The antibody Fv in this run covered one flank of a glutaredoxin domain-containing protein from Blepharisma stoltei. That surface consisted of an exposed helix near the N-terminus, the turn after it, and a neighboring strand and loops, with hydrophobic side chains lying among charged ones.

Target sequence: MIKLFLRNFTHSFEQKQMALSLIESNPVIMFSRTTCPYCMQTKSVFKKMEIQPKIIEVDTEKEGDSIKSALKEITNQPTVPNIFIGGIHVGGYDELSEGLTSGSIQKKLKESKVPFKDIQR

Starting Fv, numbered sequentially along each chain: VH: EVQLVESGGGLVQPGRSLRLSCAASGFTVSDYAMHWVRQAPGKGLEWVSGIGVIKGKKGYADSVKGRFTISRDNAKNSLYLQMNSLRAEDTALYYCAKPSGEGGSPDGGMDVWGQGTMVTVSS VL: DIQMTQSPSSVSASVGDRVTITCRATQGIFDYLAWYQQKPGKAPKLLIYAADKLQSGVPSRFSGSGSGTDFTLTISSLQPEDFATYYCQQNLMSPHTFGGGTKVEIK

A model of the two together, with the target as the first chain:
């Protein structure tokens, strides 16, 4: 019991630090699955905007399950796509689309000094 | 045109302090994650400290944590390393370096380095 | 902290040889790996970033490969100017540790 508790505490902290490092070091990052339809749509949106996000495919990465667990803890979002801009949680495809319409995504990109081609208003 | 120039090195006794400066030209220092890297004579490279862009988060190697402080002054376009409680093992050539990616790019390696400033800690 | 184990520590080679240097991380670092070249009395020079991306101005005889924990720098045909020490570095997590270096020497 004590050995399992200590292992889980250390593992959870390391997972969270790894995820935070990815989020903090990349102005635009999405966590994705290679076969996810909304992830593919999100990648297409970024391509049209001429943005090259950091993409972490949690279904193929050695640390994929660890990253998923940490993201659920950090954001309360267990699903992909899971998008961050300037270290700020955007959410999934729906939140990206809504924010592109409202202009809130373009504002986050400008504040993070990310060059982009505006594909909404 | 992009250039980093370190200064403030010298000979000091153990337990003393030094402040290293890194003057940047050709770019805005606050747009990049900036780093200090040192190299003891005849030895390999050791990452010492870094300061991030997005949240300005500071990082330190375990060997210097609690003794060294990284900072930047945007008005002077400069990076600093305050080194307190110096030890003989801190003797090294100290570089500052910048990564290739601006705040909007996720990369990667340090593509611009200064020539270094020598710090010697000896009785 | 993530430790980087680089091998070999040195290699003796001739002009025209293919040289391979390896770097292993103690835990997964995705593609957050850079390779540097350093000549005596000079600052390090970036060769490869993001594990396999060639820095601008670096000759195409240099290439990087790997992901996760195991990484390789390859010089396909060694030139006289390539005799130097090579370092890998992980830049995923603080502290951004370097490998111990590999000295490439004239045979």
């Amino acid at each position: 019991m004590i050995k399992l508790f200590l292992r889980n505490f250390t593992h959870s902290f390391e997972q969270k630090q790894m995820a935070l490092s990815l989020i903090e070091s990349n102005p635009v990052i999405m966590f994705s699955r290679t076969t996810c339809p909304y992830c593919m749509q999100t990648k297409s949106v970024f391509k049209k905007m001429e943005i090259q996000p950091k993409i972490i495919e949690v279904d193929t990465e050695k640390e994929g399950d660890s990253i998923k667990s940490a993201l659920k803890e950090i954001t309360n979002q267990p699903t992909v796509p899971n998008i961050f801009i300037g270290g700020i949680h955007v959410g999934g495809y729906d939140e990206l689309s809504e924010g592109l319409t409202s202009g809130s995504i373009q504002k986050k990109l400008k504040e993070s000094k990310v060059p982009f081609k505006d594909i909404q208003r | 045109e992009v250039q980093l120039v370190e200064s403030g090195g010298g000979l000091v006794q153990p337990g003393r302090s030094l402040r290293l400066s890194c003057a940047a030209s050709g770019f805005t220092v606050s747009d990049y994650a900036m780093h200090w890297v040192r190299q003891a004579p005849g030895k390999g490279l050791e990452w010492v400290s870094g300061i991030g862009v997005i949240k300005g988060k500071k990082g330190y190697a375990d060997s210097v944590k609690g003794r060294f402080t990284i900072s930047r002054d945007n008005a002077k376009n400069s990076l600093y390393l305050q080194m307190n409680s110096l030890r003989a093992e801190d003797t090294a050539l100290y570089y500052c370096a910048k990564p290739s990616g601006e705040g909007g790019s996720p990369d990667g390696g340090m593509d611009v380095w200064g020539q270094g400033t020598m710090v010697t800690v000896s009785s | 902290d993530i430790q980087m184990t680089q091998s070999p520590s040195s290699v003796s080679a001739s002009v025209g040889d293919r040289v391979t240097i390896t770097c292993r991380a103690t835990q997964g670092i995705f593609d957050y790996l850079a390779w540097y070249q350093q000549k005596p009395g000079k600052a390090p020079k970036l060769l490869i970033y993001a594990a396999d991306k060639l820095q601008s101005g670096v000759p195409s005889r240099f290439s990087g490969s790997g992901s996760g924990t195991d990484f390789t720098l390859t010089i396909s045909s060694l030139q006289p100017e390539d005799f130097a020490t090579y370092y890998c570095q992980q830049n995923l997590m603080s502290p951004h540790t370097f490998g111990g270096g590999t000295k490439v020497e004239i045979k």

All structures here were models, and every effect on binding was a computed estimate that no experiment has checked. Each mutant was built on, and compared with, the best design so far, the incumbent.

The first mutation was light-chain phenylalanine 30 to isoleucine in CDR-L1, where the ring had lain against target Met18, Leu22, Ile56, Glu61 and Ile67. It was predicted to be advantageous and was kept. The isoleucine held on to Leu22 and Glu61, while light-chain Leu92 gained a contact with Met18. A smaller hydrophobe may have let the light-chain loops settle better against the helix.

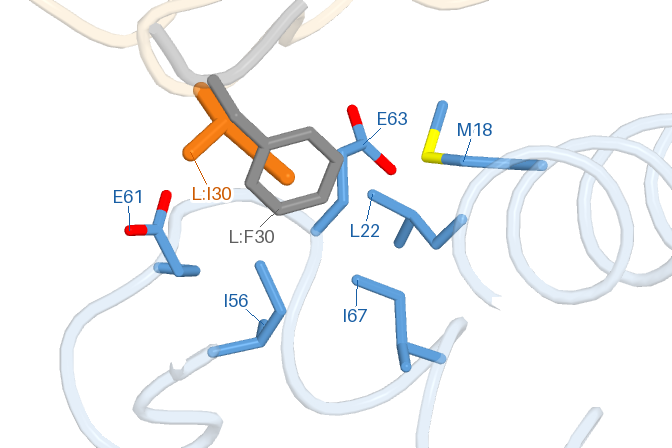
Light-chain phenylalanine 30 to isoleucine near target Met18, Leu22, Ile56 and Glu61, with the old side chain gray, the new one orange and target residues blue. Only one of the repeated predictions is pictured each time, with dashes for its possible hydrogen bonds; the text goes by what most predictions agree on, which may be fewer bonds.

Heavy-chain lysine 55 to tyrosine changed a CDR-H2 residue that had no lasting contact with the target. This mutant, predicted to be advantageous, became the incumbent. The ring rested on target Glu24 and Gly87, and the tyrosine hydrogen-bonded to the Gly87 backbone. Glycine leaves its backbone accessible, and these contacts apparently outweighed the loss of a salt bridge between heavy-chain Lys57 and Glu24.

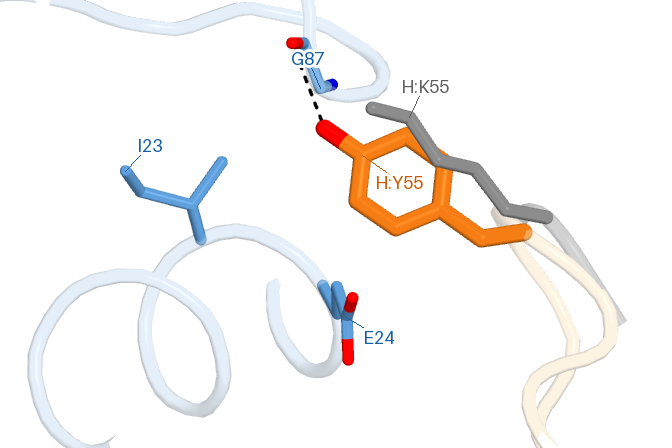
Heavy-chain lysine 55 to tyrosine beside target Ile23, Glu24 and Gly87.

Light-chain aspartate 31 to glutamine came together with light-chain leucine 92 to methionine. The aspartate had formed a salt bridge with target Lys54, and the leucine, in CDR-L3, had touched target Met18 and Leu22. The pair was predicted to be damaging and was dropped. The neutral glutamine found no steady partner and the methionine kept only Met18, so either loss could have been responsible.

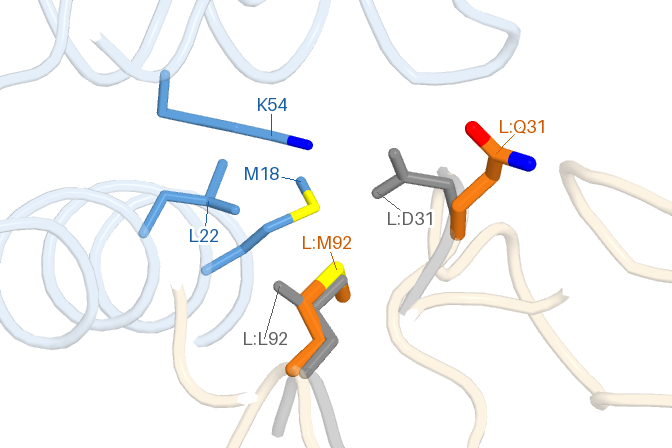
Light-chain leucine 92 to methionine and aspartate 31 to glutamine, with target Met18, Leu22 and Lys54.

Next came light-chain methionine 93 to histidine, at a CDR-L3 position that had leaned on target Gln17 and Met18. The prediction was that this would be severely damaging, and the model no longer placed the Fv reliably. A rigid, polar ring probably could not follow the helix surface as the flexible methionine had.

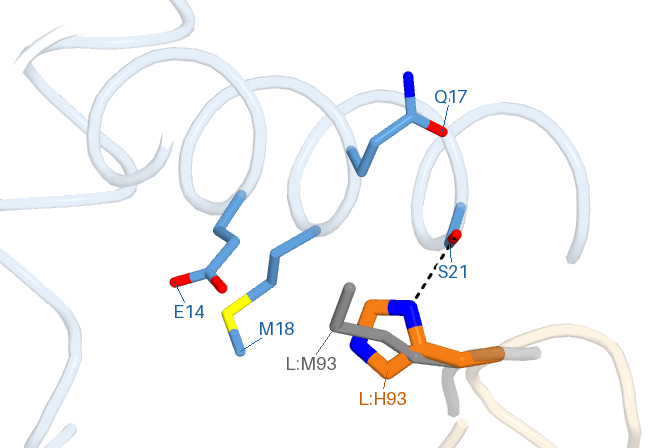
Light-chain methionine 93 to histidine near target Glu14, Gln17, Met18 and Ser21.

Another mutant combined heavy-chain isoleucine 54 to asparagine with light-chain tyrosine 32 to glutamate. The isoleucine had contacted target Glu24 and Gly86, while the tyrosine had lain against target Leu22 and Lys54 and hydrogen-bonded to Asn26. Together they were predicted to be highly damaging, and no dependable complex emerged. Both removed nonpolar surface from the interface, but their shares of the damage could not be separated.

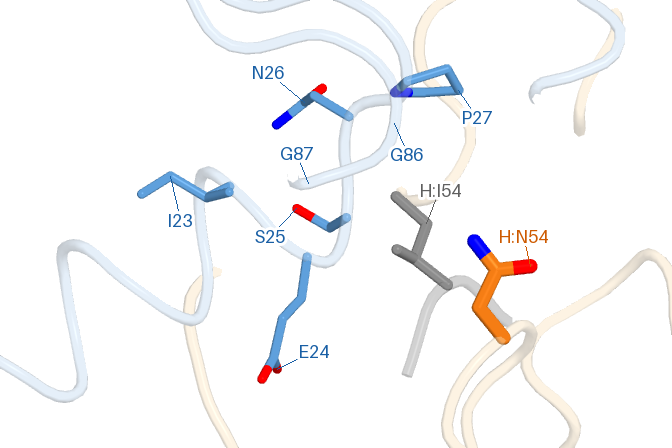
Heavy-chain isoleucine 54 to asparagine, laid onto the earlier design's pose, with target Ile23 to Pro27, Gly86 and Gly87.

Four mutations then arrived at once: heavy-chain glycine 52 to arginine, lysine 57 to histidine and serine 100 to asparagine, and light-chain aspartate 52 to serine. Only the lysine had held a steady contact, a hydrogen bond to target Gln17. The set was predicted to be advantageous, and all four were carried forward. Heavy-chain Arg52 lay against target Glu24, formed a salt bridge with it and hydrogen-bonded to Ser25. Heavy-chain His57 only grazed Glu24, and the other two stayed out of contact.

Hydrogen bonds involving backbone atoms also appeared from heavy-chain Tyr55 to target Glu24, heavy-chain Ser105 to Ser25, and light-chain Leu92 to Ser21, while light-chain Ile30 lost a contact with Ile56. The arginine's reach to the polar end of the helix was a plausible source of the gain, although no mutant isolated it.

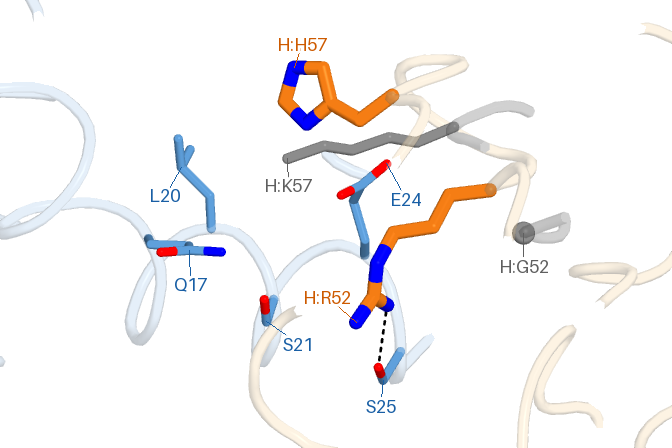
Heavy-chain glycine 52 to arginine and lysine 57 to histidine, with target Gln17, Ser21, Glu24 and Ser25.

In CDR-H3, heavy-chain serine 105 to tryptophan replaced the residue that hydrogen-bonded to the backbone of target Ser25. It was predicted to be damaging, so the incumbent stood. The indole spread over target Glu24, Asn26, Pro27, Gly86 and Ser112 and hydrogen-bonded to the Ser112 backbone, and heavy-chain Pro106 reached Ser25. However, heavy-chain Ile54 lost its packing on Gly86, as did heavy-chain Tyr55 on Gly87. In this setting the large ring may have crowded CDR-H2.

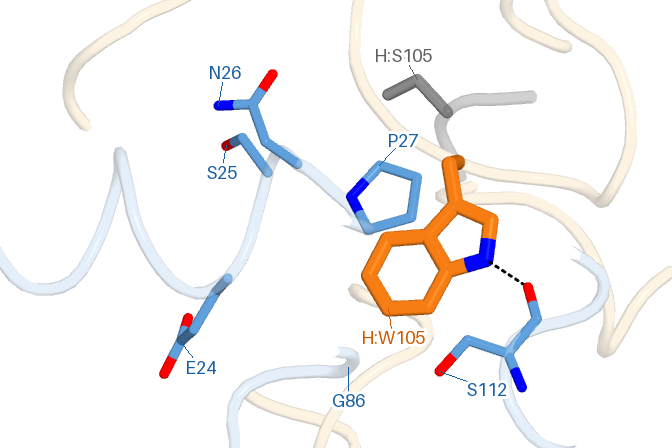
Heavy-chain serine 105 to tryptophan among target Glu24 to Pro27, Gly86 and Ser112.

Light-chain tyrosine 32 to arginine altered the CDR-L1 contact with target Leu22, Lys54 and Asn26. Here the predicted effect was severely damaging, with no trustworthy placement of the Fv. The likely costs were the loss of the ring over Leu22 and a positive charge next to Lys54.

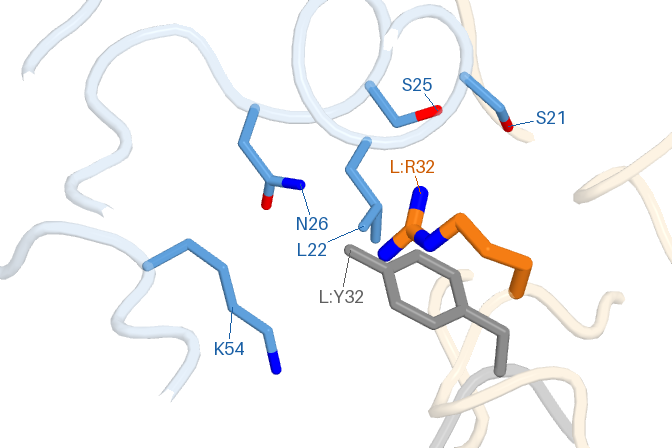
Light-chain tyrosine 32 to arginine near target Leu22, Asn26 and Lys54.

Heavy-chain serine 105 to tryptophan returned, now with heavy-chain proline 99 to aspartate. The serine still had its bond to the target Ser25 backbone, and the proline had no stable contact. This combination was predicted to be advantageous and took over as incumbent. The tryptophan covered target Glu24 through Pro27 and Gly86, without the Ser112 contact. Heavy-chain Arg52 traded Glu24 for a hydrogen bond to Ser21, heavy-chain Pro106 met Ser25, light-chain Ile30 regained Ile56, and heavy-chain Ile54 again left Gly86.

Heavy-chain Asp99 made no steady contact, yet it was all that distinguished this mutant from the tryptophan alone. Removing the proline may have freed CDR-H3 to seat the indole differently.

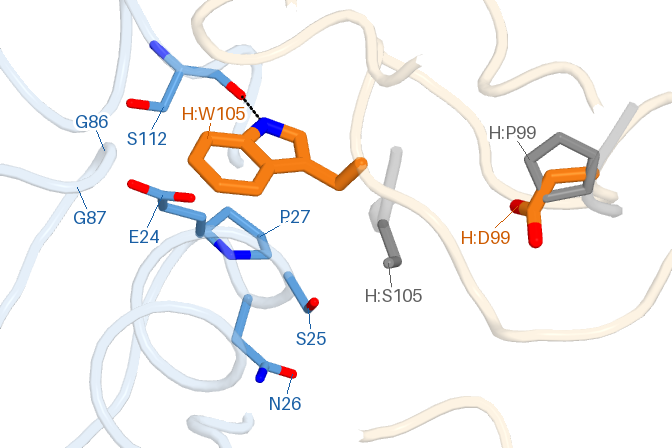
Heavy-chain serine 105 to tryptophan and proline 99 to aspartate, with target Glu24 to Pro27, Gly86, Gly87 and Ser112.

Light-chain tyrosine 32 to glutamate was then tried alone, the tyrosine still touching target Leu22, Lys54 and Asn26. It was predicted to be damaging. The glutamate made a salt bridge with Lys54 but gave up Leu22 and Asn26, and the hydrogen bonds from heavy-chain Arg52 to target Ser21 and from heavy-chain Tyr55 to Gly87 disappeared. A complementary charge seemed a poor exchange for the ring and its hydroxyl.

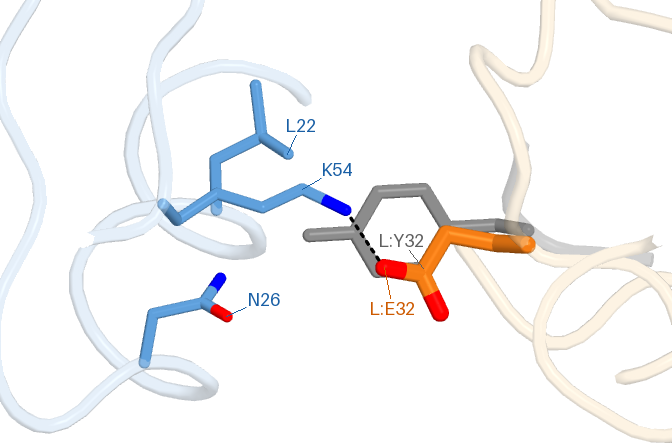
Light-chain tyrosine 32 to glutamate with target Leu22, Asn26 and Lys54.

Heavy-chain isoleucine 54 to valine shortened a side chain that by now only brushed target Glu24. The mutation was predicted to be tolerated, leaving the design about level, and was not kept. Valine made no steady contact, suggesting that the position contributed little directly in this incumbent.

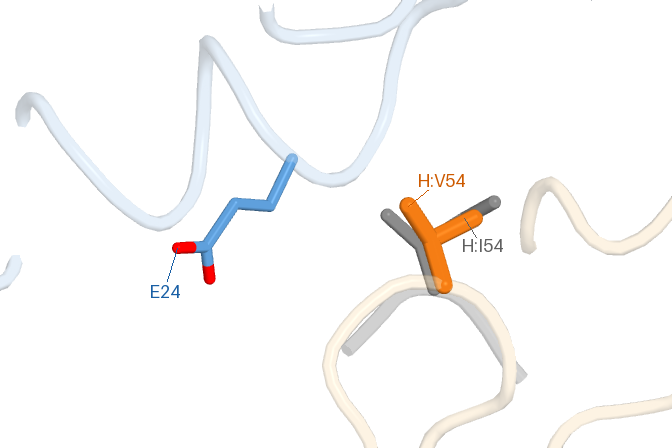
Heavy-chain isoleucine 54 to valine near target Glu24.

The next mutant carried heavy-chain isoleucine 54 to threonine and proline 106 to valine, with light-chain glycine 28 to tyrosine and tyrosine 32 to phenylalanine. In that order, the old residues had grazed target Glu24, rested on Ser25, made a backbone hydrogen bond to Glu63, and engaged Leu22, Lys54 and Asn26. The four were predicted to be strongly damaging, and the binding geometry became uncertain. Phenylalanine lacks the hydroxyl for Asn26, and replacing glycine or proline can reshape a loop, but no single cause could be assigned.

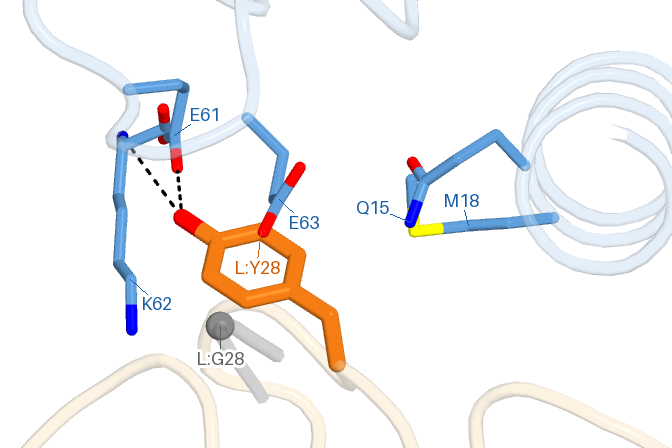
Light-chain glycine 28 to tyrosine near target Gln15, Met18 and Glu61 to Glu63.

Heavy-chain arginine 52 to asparagine and tyrosine 55 to leucine were joined by light-chain glycine 28 to methionine and tyrosine 32 to leucine. The arginine had hydrogen-bonded to target Ser21 and Ser25, the heavy-chain tyrosine had held Glu24 and Gly87, and the light-chain pair had their contacts with Glu63 and with Leu22, Lys54 and Asn26. A severely damaging effect was predicted, without a credible docking arrangement. Leucines cannot supply the tyrosines' hydrogen bonds and asparagine lacks arginine's reach, so several anchors probably went together.

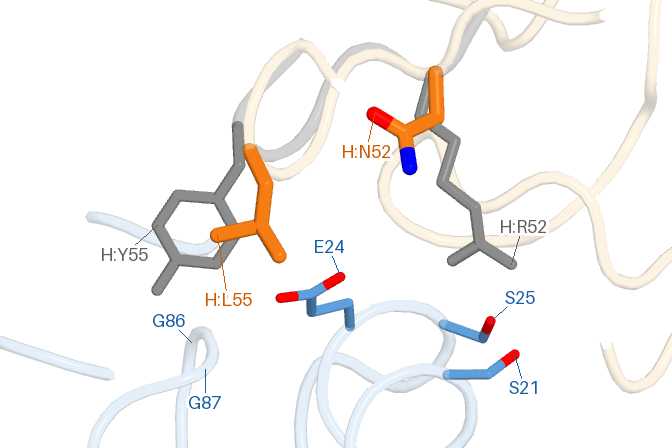
Heavy-chain tyrosine 55 to leucine and arginine 52 to asparagine, laid onto the earlier design's pose, with target Ser21, Glu24, Ser25, Gly86 and Gly87.

Heavy-chain glycine 103 to alanine, at a glancing contact with target Lys113, was paired with light-chain tyrosine 32 to serine at the Leu22, Lys54 and Asn26 site. This too was predicted to be highly damaging, and the model could not settle on a complex. Serine is presumably too short to bridge those residues, though the alanine might also have strained CDR-H3.

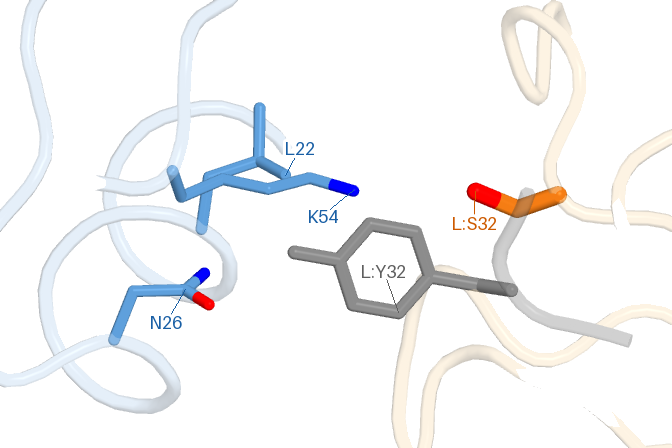
Light-chain tyrosine 32 to serine with target Leu22, Asn26 and Lys54.

Heavy-chain tryptophan 105 to tyrosine exchanged the ring that covered target Glu24 through Pro27 and Gly86. Though conservative, it was predicted to be severely damaging. Tyrosine retained Ser25, Asn26 and Pro27 but missed Glu24 and Gly86, suggesting that the breadth of the indole was needed to span both loops.

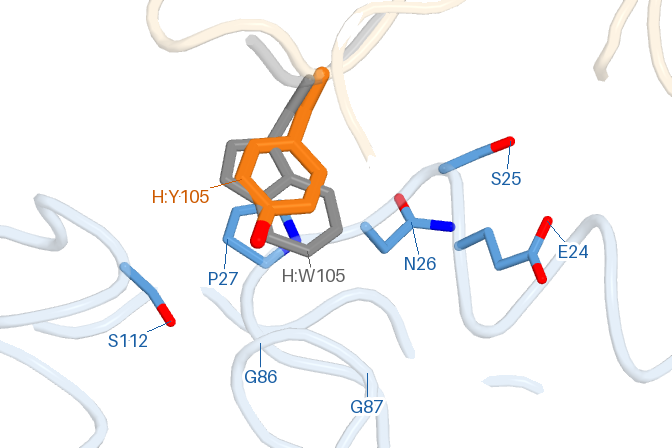
Heavy-chain tryptophan 105 to tyrosine among target Glu24 to Pro27, Gly86, Gly87 and Ser112.

Light-chain aspartate 31 to glutamine, this time alone, changed the salt-bridge partner of target Lys54. It was predicted to be strongly damaging, leaving the Fv without a reliable position. The charge pair therefore appeared important, consistent with the earlier double mutant, although the penalty was larger on this incumbent.

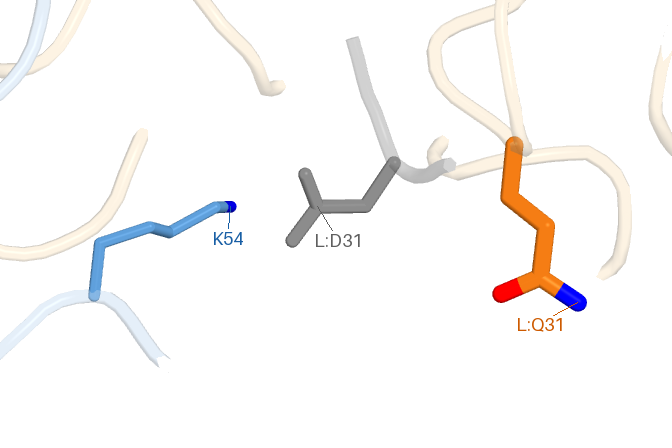
Light-chain aspartate 31 to glutamine beside target Lys54.

The best design overall was the incumbent established by the mutations to heavy-chain Asp99 and Trp105. It also carried heavy-chain Arg52, Tyr55, His57 and Asn100 and light-chain Ile30 and Ser52. It was predicted to be far better than the starting Fv, with a confidently modeled interface in which heavy-chain His57 hydrogen-bonded to target Glu24 and the light-chain framework residue Thr69 to Lys62.

Final sequence: VH: EVQLVESGGGLVQPGRSLRLSCAASGFTVSDYAMHWVRQAPGKGLEWVSGIRVIYGHKGYADSVKGRFTISRDNAKNSLYLQMNSLRAEDTALYYCAKDNGEGGWPDGGMDVWGQGTMVTVSS VL: DIQMTQSPSSVSASVGDRVTITCRATQGIIDYLAWYQQKPGKAPKLLIYAASKLQSGVPSRFSGSGSGTDFTLTISSLQPEDFATYYCQQNLMSPHTFGGGTKVEIK

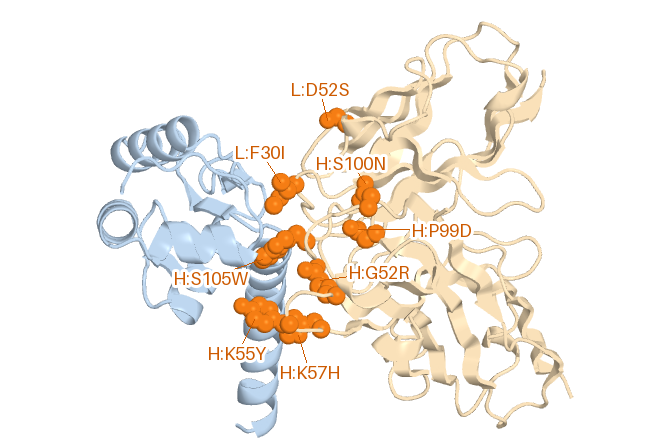
The whole final complex, with the target pale blue, the binder pale orange and side chains that differ from the start as orange spheres.

Along the target helix, from Gln17 to Leu22, the predictions favored aliphatic light-chain side chains: Ile30, Leu92 and Met93. Beside these they favored an acidic light-chain Asp31 for target Lys54, and light-chain Tyr32 to cover Leu22 and hydrogen-bond to Asn26. At the end of the helix they favored heavy-chain Tyr55 against target Glu24 and the Gly87 backbone, and the set of mutations that included a long hydrogen-bond donor, heavy-chain Arg52, for Ser21 and Ser25. Heavy-chain Trp105 suited the target turn and Gly86, but paid off only alongside heavy-chain Asp99.

The predictions argued against neutralizing light-chain Asp31, putting either charge at light-chain position 32, placing histidine at light-chain position 93, or shrinking heavy-chain Trp105 to tyrosine. Every mutant lacking light-chain Tyr32 fared worse, whereas the peripheral heavy-chain position 54 accepted valine.